# Fitting a helical minibinder to a Novosphingobium repressor

How can a small protein cover a greasy surface bordered by charges of both signs? That is the problem at this mostly helical site on a putative transcriptional repressor from Novosphingobium, where leucine, isoleucine, valine and phenylalanine lie among acidic and basic residues.

Target sequence: MADLAKEAEVSVGAIYRVFPSKQDIIRAIIEADTARLLVELTSDVCRIRKGEATIGAVLEDMIVRSSVEKDSALIHEVLAEGHRNPEVAEAIRAINLQYRAIFREMALVANPDLHEPELDGAEELLLACLFSSGHRELTSCRLSARESARLVTGLILRGLGSEA

Starting binder, 82 residues: SAEDERDLTPEEIAEDLELFNKLGAALLRRYDSAGNIEERIKEFVKEFKALVDDYLAANGGKLTLATMRELFATHAASMLRQ

Here is the predicted structure of the unmutated complex.
């Protein structure tokens, strides 16, 4: 964080005026990105319940969008910091709780008969898929983003017990 | 805080805009992978000013530091996603 202040050529006191800490700058950026995605996913769940979209189409689009928009180096630096800084780790966990809540809703839309512990496993599966899509380009991938998302979605739905 | 939720003066807005733009430039230099970084920074500065100006116009000339942070964070997230 001192690196950011030095690179911006501003005093630590000036930065403190607009953000109380380096962590607050990074948290604000990550929370803004999270809020955008959560609004979109919440809207998608509503559309599914109204019969205006399918869970398969929503999951496919989510995965494509995450692959195309890619993680920034900032996101991965934050994750690395989380391994050695308890306050950063807690912030990351709080963000993931918000994702898990929506993924629980999506899993129940896909299969209303899910219950613990399988429902918790579904949350982790969807979270893992979202996380991995952010750096898909580094995986030596052979399929287009859309083709991959379609196939992965099929595996997700079969795994959740949502047979077509 | 209460201090973050008071209306900024025009002078404070100008000062804070400059500071946020320096932070935005630093974030782009550190985390952005584009080969045209100086053009990207100019774009950041121009677009962030437009966001602040648009907000002021829509809100009767009123802007808090809390809101300015939100505008900055949203814009920075968008720029870094590319």
């Amino acid at each position: 964080m001192a690196d950011l202040a030095k690179e911006a050529e501003v005093s630590v006191g000036a930065i403190y005026r607009v953000f109380p800490s380096k962590q607050d700058i990074i948290r604000a950026i990550i929370e803004a990105d999270t809020a955008r995605l959560l609004v979109e996913l919440t809207s998608d769940v509503c559309r599914i319940r109204k019969g205006e979209a399918t869970i398969g189409a929503v999951l496919e689009d989510m995965i494509v969008r995450s692959s195309v928009e890619k993680d920034s180096a900032l996101i991965h630096e934050v994750l690395a910091e989380g391994h050695r800084n308890p306050e950063v780790a807690e912030a990351i966990r709080a963000i993931n709780l918000q994702y898990r809540a929506i993924f629980r809703e999506m899993a129940l839309v896909a299969n209303p008969d899910l219950h613990e512990p399988e429902l918790d496993g579904a949350e982790e599966l969807l979270l893992a898929c979202l996380f991995s899509s952010g750096h898909r380009e580094l995986t030596s991938c052979r399929l287009s983003a859309r083709e991959s998302a379609r196939l992965v979605t099929g595996l997700i739905l079969r795994g959740l017990g949502s047979e077509a | 805080s209460a201090e973050d939720e008071r209306d900024l003066t025009p002078e404070e807005i100008a000062e804070d805009l400059e500071l946020f733009n320096k932070l935005g430039a630093a974030l782009l230099r550190r985390y952005d992978s584009a080969g045209n970084i100086e053009e990207r920074i100019k774009e950041f500065v121009k677009e962030f000013k437009a966001l602040v100006d648009d907000y002021l116009a829509a809100n009767g000339g009123k802007l808090t530091l809390a809101t300015m942070r939100e505008l900055f964070a949203t814009h920075a997230a968008s720029m870094l996603r590319q």

Every structure and binding outcome here is computed rather than measured. The binder meets the site mainly through helices 1 and 3. Each trial makes swaps in the working design, the best so far. Residues belong to the binder unless marked as the target's.

## Trial 1: L8P + R81A

Loop residue L8 grazes target R17. R81, on helix 3, forms a salt bridge with target D33 and lies against target R36 and E69. Does this variant lose affinity?

Prediction: Yes, a great deal. No reliable binding arrangement emerges. Alanine cannot keep the salt bridge, and proline may distort the loop, so either could be responsible.

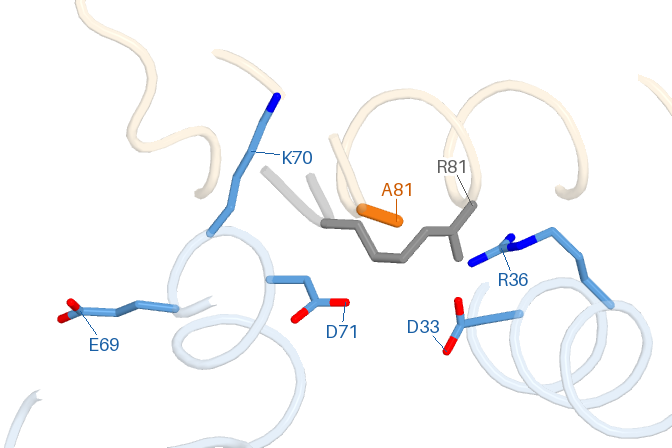
R81A beside target D33, R36, E69, K70 and D71, with the old side chain gray, the new one orange and target residues blue. These views use one predicted model apiece and draw its polar contacts as dashes; the text counts only contacts that most of the models share.

## Trial 2: L27V + A77L

L27, on helix 1, rests on target L4, and A77, on helix 3, on target D33. Would ordering this variant give a better binder?

Prediction: No, a far worse one, with no dependable placement. Valine shortens a hydrophobic contact, while leucine may crowd an aspartate that prefers polar company.

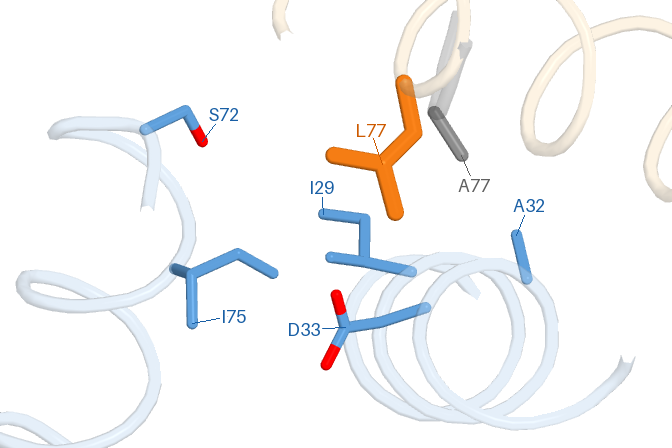
A77L with target I29, A32, D33, S72 and I75.

## Trial 3: R69T + A77L

R69, on helix 3, hydrogen-bonds to the backbone of target V18 and lies against target F19. A77 meets target D33. Is the effect on affinity positive, negative or null?

Prediction: Strongly negative. The docking is uncertain. Threonine probably cannot reach that backbone. A77L now appears in two large losses, making it suspect, though it is never tested alone.

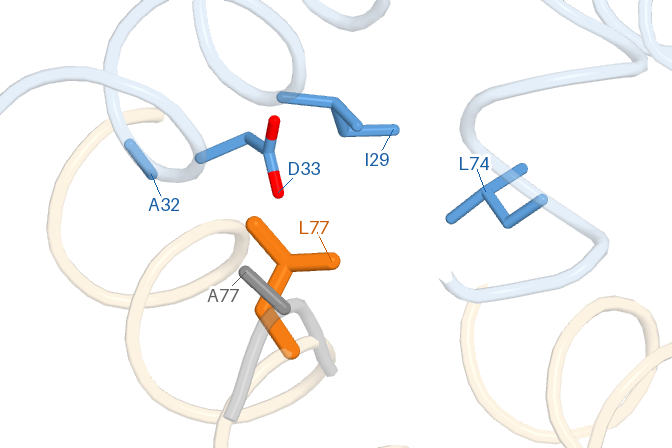
A77L with target I29, A32, D33 and L74.

## Trial 4: R29D + A73L

R29, on helix 1, only brushes target E7. A73, on helix 3, nestles against target A28 and I29. Does this variant show enhanced affinity?

Prediction: No, greatly diminished. The binder finds no convincing position. Aspartate may repel target E7, and leucine may overfill a space suited to a methyl group.

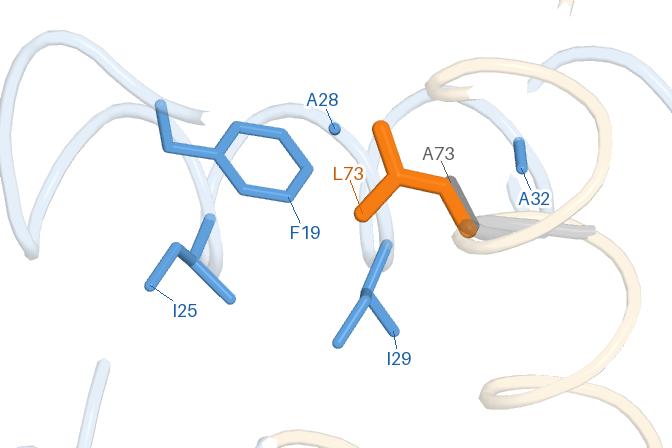
A73L, with the variant superimposed on the earlier design's pose, near target F19, I25, A28, I29 and A32.

## Trial 5: F20W + K22I

On helix 1, F20 covers target V18 and F19, while K22 leans on target V10. Is affinity lost?

Prediction: Yes, plainly. W20 keeps both partners, whereas I22 meets target A8 instead of V10. Branched isoleucine may substitute poorly for lysine's long stem, but tryptophan's bulk could also contribute.

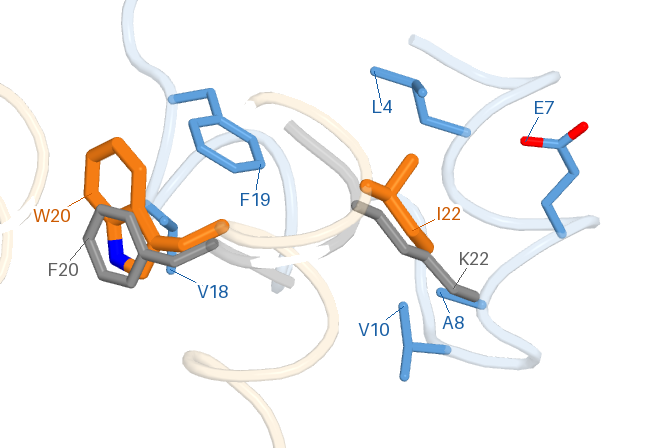
F20W + K22I with target L4, E7, A8, V10, V18 and F19.

## Trial 6: T9S + E15K

Neither T9, in a loop, nor E15, on helix 1, holds a steady contact with the target. Would this pair give a better binder?

Prediction: No, a roughly equivalent one. Both new residues stay clear of the target, probably explaining why a charge reversal is tolerated. Elsewhere, D16 and L65 settle against target R17, L65 leaves target V18, and L27 gains target I25. The swaps are not kept.

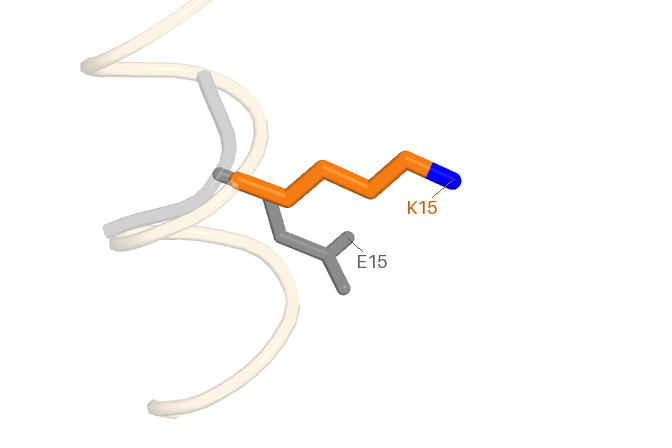
E15K, with no target residue near enough to draw.

## Trial 7: L27S + F72L

L27 touches target L4, and F72, on helix 3, sits against target F19. Which way does affinity move, if at all?

Prediction: Sharply down, and the complex is poorly defined. Both swaps remove hydrophobic surface. Like valine earlier, serine may be too short at 27, while leucine gives up an aromatic pairing at 72.

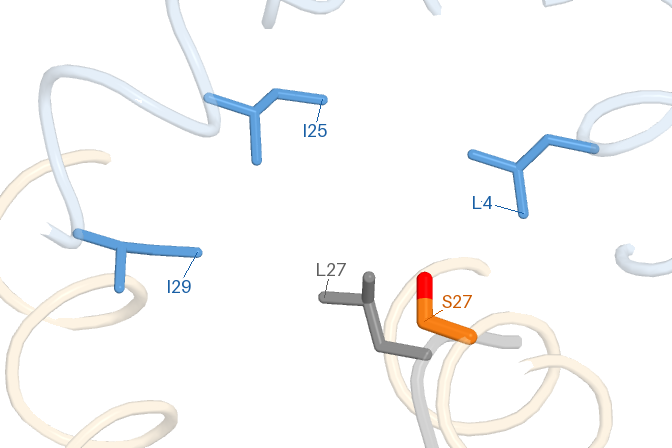
L27S with target L4, I25 and I29.

## Trial 8: R30Y + L80G

R30, on helix 1, forms a salt bridge with target E77. L80, on helix 3, skims target S72 and L74. Is affinity enhanced over the working design?

Prediction: No, much diminished. No trustworthy complex results. Tyrosine may fit poorly among the nearby charges, and glycine both removes a side chain and tends to loosen helices.

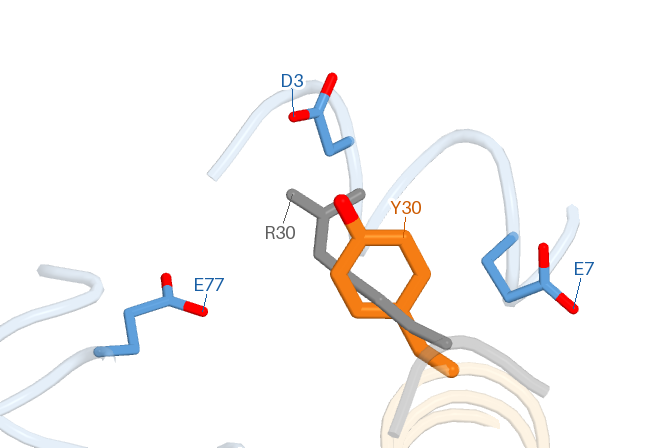
R30Y with target D3, E7 and E77.

## Trial 9: E12D + F20Y

E12, on helix 1, lightly touches target R17, and F20 covers target V18 and F19. Does the variant lose affinity?

Prediction: No, affinity is about preserved. D12 has no lasting target contact, while Y20 keeps both hydrophobic partners. The ring apparently does the work, with room for a hydroxyl. The working design stays unchanged.

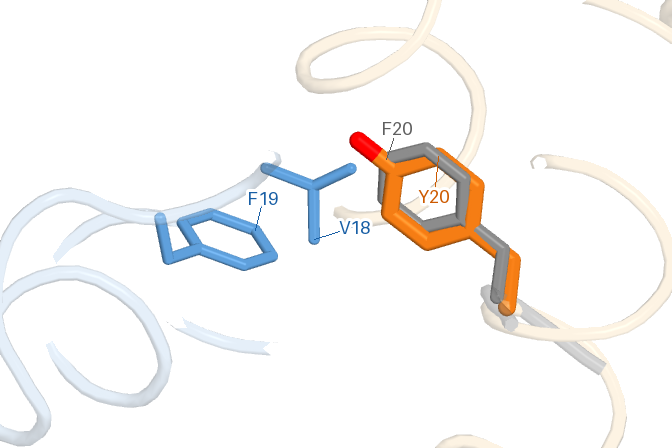
F20Y with target V18 and F19.

## Trial 10: T74V + A76N

On helix 3, T74 grazes target A32, and A76 rests on target I29. Would ordering this variant give a better binder?

Prediction: No, a much worse one. Neither new residue holds a target contact. A73 also loses target I29, R81 stops resting on target R36, and the R30 salt bridge breaks, although R69 gains a hydrogen bond to target R17's backbone. Larger, polar asparagine may suit the isoleucine poorly and displace the helix.

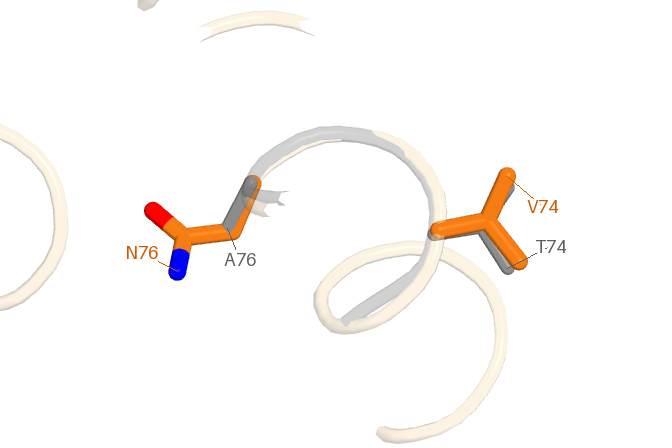
T74V + A76N, with the old binder superimposed on the new pose and no target residue near enough to draw.

## Trial 11: D16L + A73Y

D16, on helix 1, forms a salt bridge with target R17 and touches target V18. A73 faces target A28 and I29. Is the effect positive, negative or null?

Prediction: Strongly negative, leaving the binder's position unresolved. Leucine cannot pair with arginine's charge, and tyrosine, like leucine earlier, is probably too large at 73.

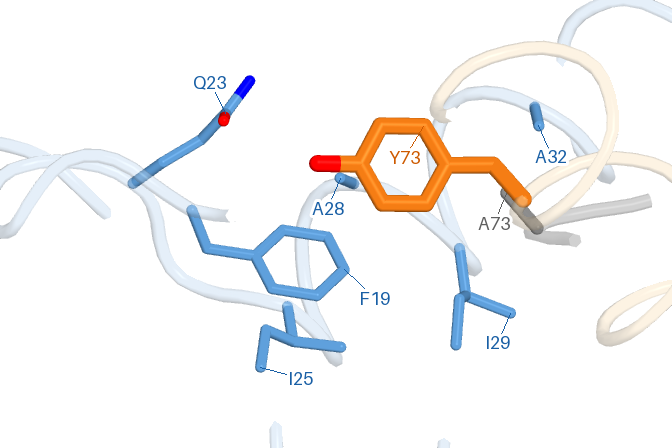
A73Y with target F19, Q23, I25, A28, I29 and A32.

## Trial 12: R30M + L80Y

R30 pairs with target E77, while L80 just reaches target S72 and L74. Does this variant show enhanced affinity?

Prediction: No, plainly diminished. M30 lies against target D3, L4 and E7, Y80 against target S72 and L74, and R29 against target E7. However, the salt bridge goes, along with Y31's hydrogen bond to target E77 and R81's packing against target R36. The added packing may not repay the lost polar contacts.

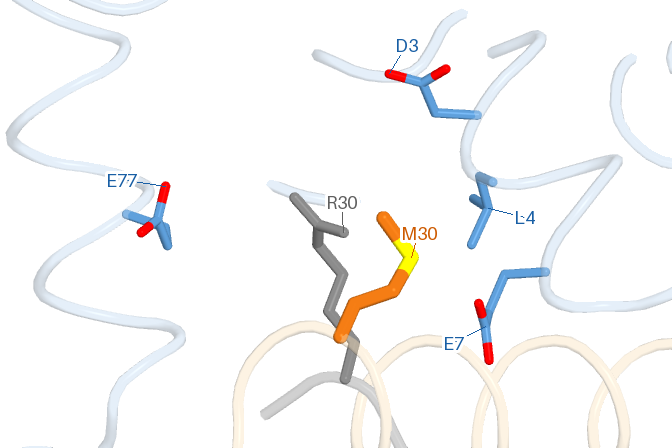
R30M with target D3, L4, E7 and E77.

## Trial 13: F20Y + A76P

F20 lies over target V18 and F19, and A76 against target I29. Is affinity lost?

Prediction: Yes, heavily, and no credible docking remains. Since F20Y is tolerated in trial 9, proline is the likely cause: it lacks the backbone hydrogen needed within helix 3.

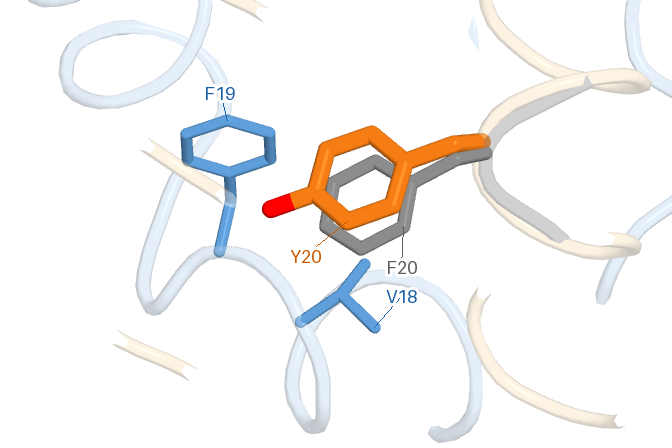
F20Y, with the variant superimposed on the earlier design's pose, near target V18 and F19.

## Trial 14: D16L + R81E

D16 and R81 form salt bridges with target R17 and D33, respectively. Would this pair give a better binder?

Prediction: No, a far worse one, whose placement is doubtful. Both bridges become impossible, and E81 would bring negative charge toward target D33 and E69. Either swap could account for the loss.

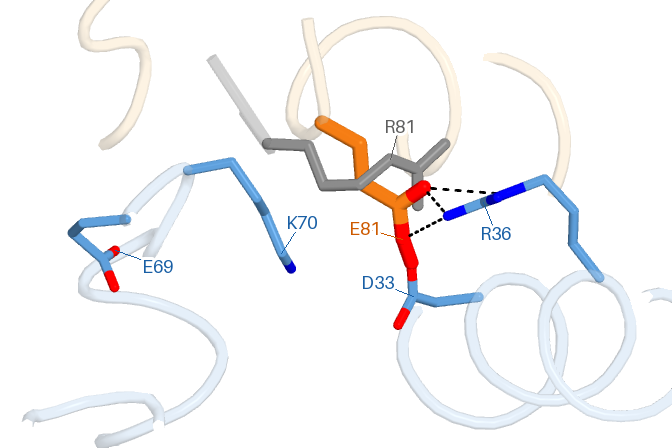
R81E with target D33, R36, E69 and K70.

## Trial 15: R29Y + R30E

R29 brushes target E7, and R30 forms its salt bridge with target E77. Is the effect on affinity positive, negative or null?

Prediction: Positive, and this becomes the working design. Y29 rests on target E7. E30 forms a salt bridge with target K22, despite lying near the like-charged target E77, and L27 shifts from target L4 to I25. The new charge pairing, unavailable to tyrosine or methionine at 30, plausibly helps, though the swaps are not separated.

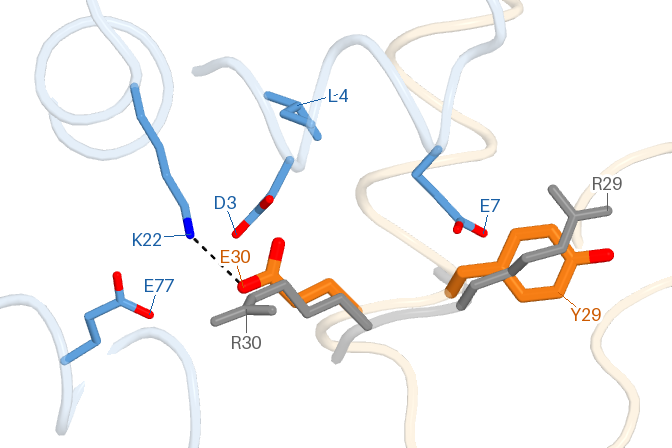
R29Y + R30E with target D3, L4, E7, K22 and E77.

## Trial 16: D7P + Y29R

Loop residue D7 has no steady target contact, while Y29 rests on target E7. Is affinity enhanced over the working design?

Prediction: Yes, enhanced, and both swaps are kept. P7 stays off the target, and the restored R29 only grazes target E7, so these contacts do not explain the gain. Proline might stiffen the loop, or arginine offer long-range attraction.

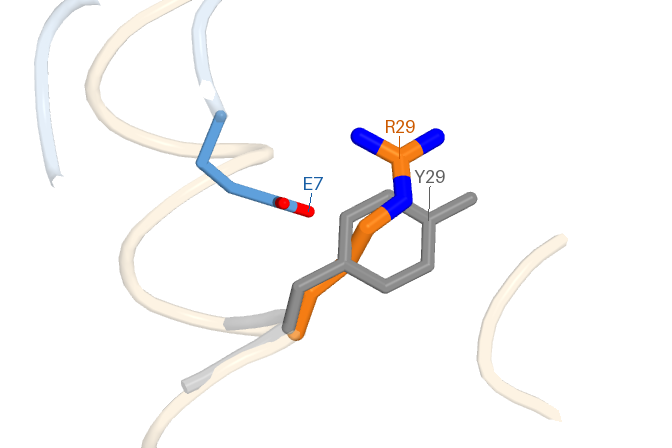
Y29R with target E7.

## What this target wants

The best design overall carries D7P + R30E and is predicted to bind far better than the start, with a confidently modelled interface.

Final binder: SAEDERPLTPEEIAEDLELFNKLGAALLREYDSAGNIEERIKEFVKEFKALVDDYLAANGGKLTLATMRELFATHAASMLRQ

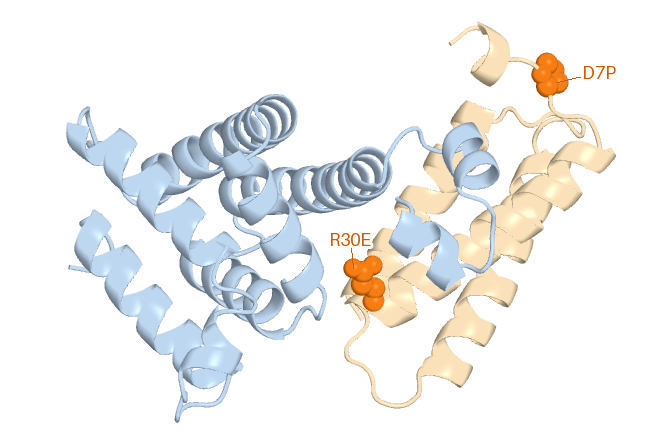
The final complex, with the target pale blue, the binder pale orange and side chains that differ from the start as orange spheres.

Because swaps come in pairs, individual preferences are inferences. The predictions favor a hydrophobic center: phenylalanine or tyrosine at 20 and phenylalanine at 72 against target F19, with leucines at 27 and 80 against target I25 and I29. L19, L23, A26 and L65 add packing but are untested. Small alanines appear suited to 73, 76 and 77, where helix 3 passes close to the target.

Around that center, the predictions favor matched charges: D16 with target R17, E30 with target K22, and R81 with target D33. R69 hydrogen-bonds to target V18's backbone and Y31 to target E77, while the binder's K22 lies along target V10.

They argue against enlarging those alanines, shortening L27, putting proline or glycine into helix 3, and replacing salt-bridging residues with uncharged ones.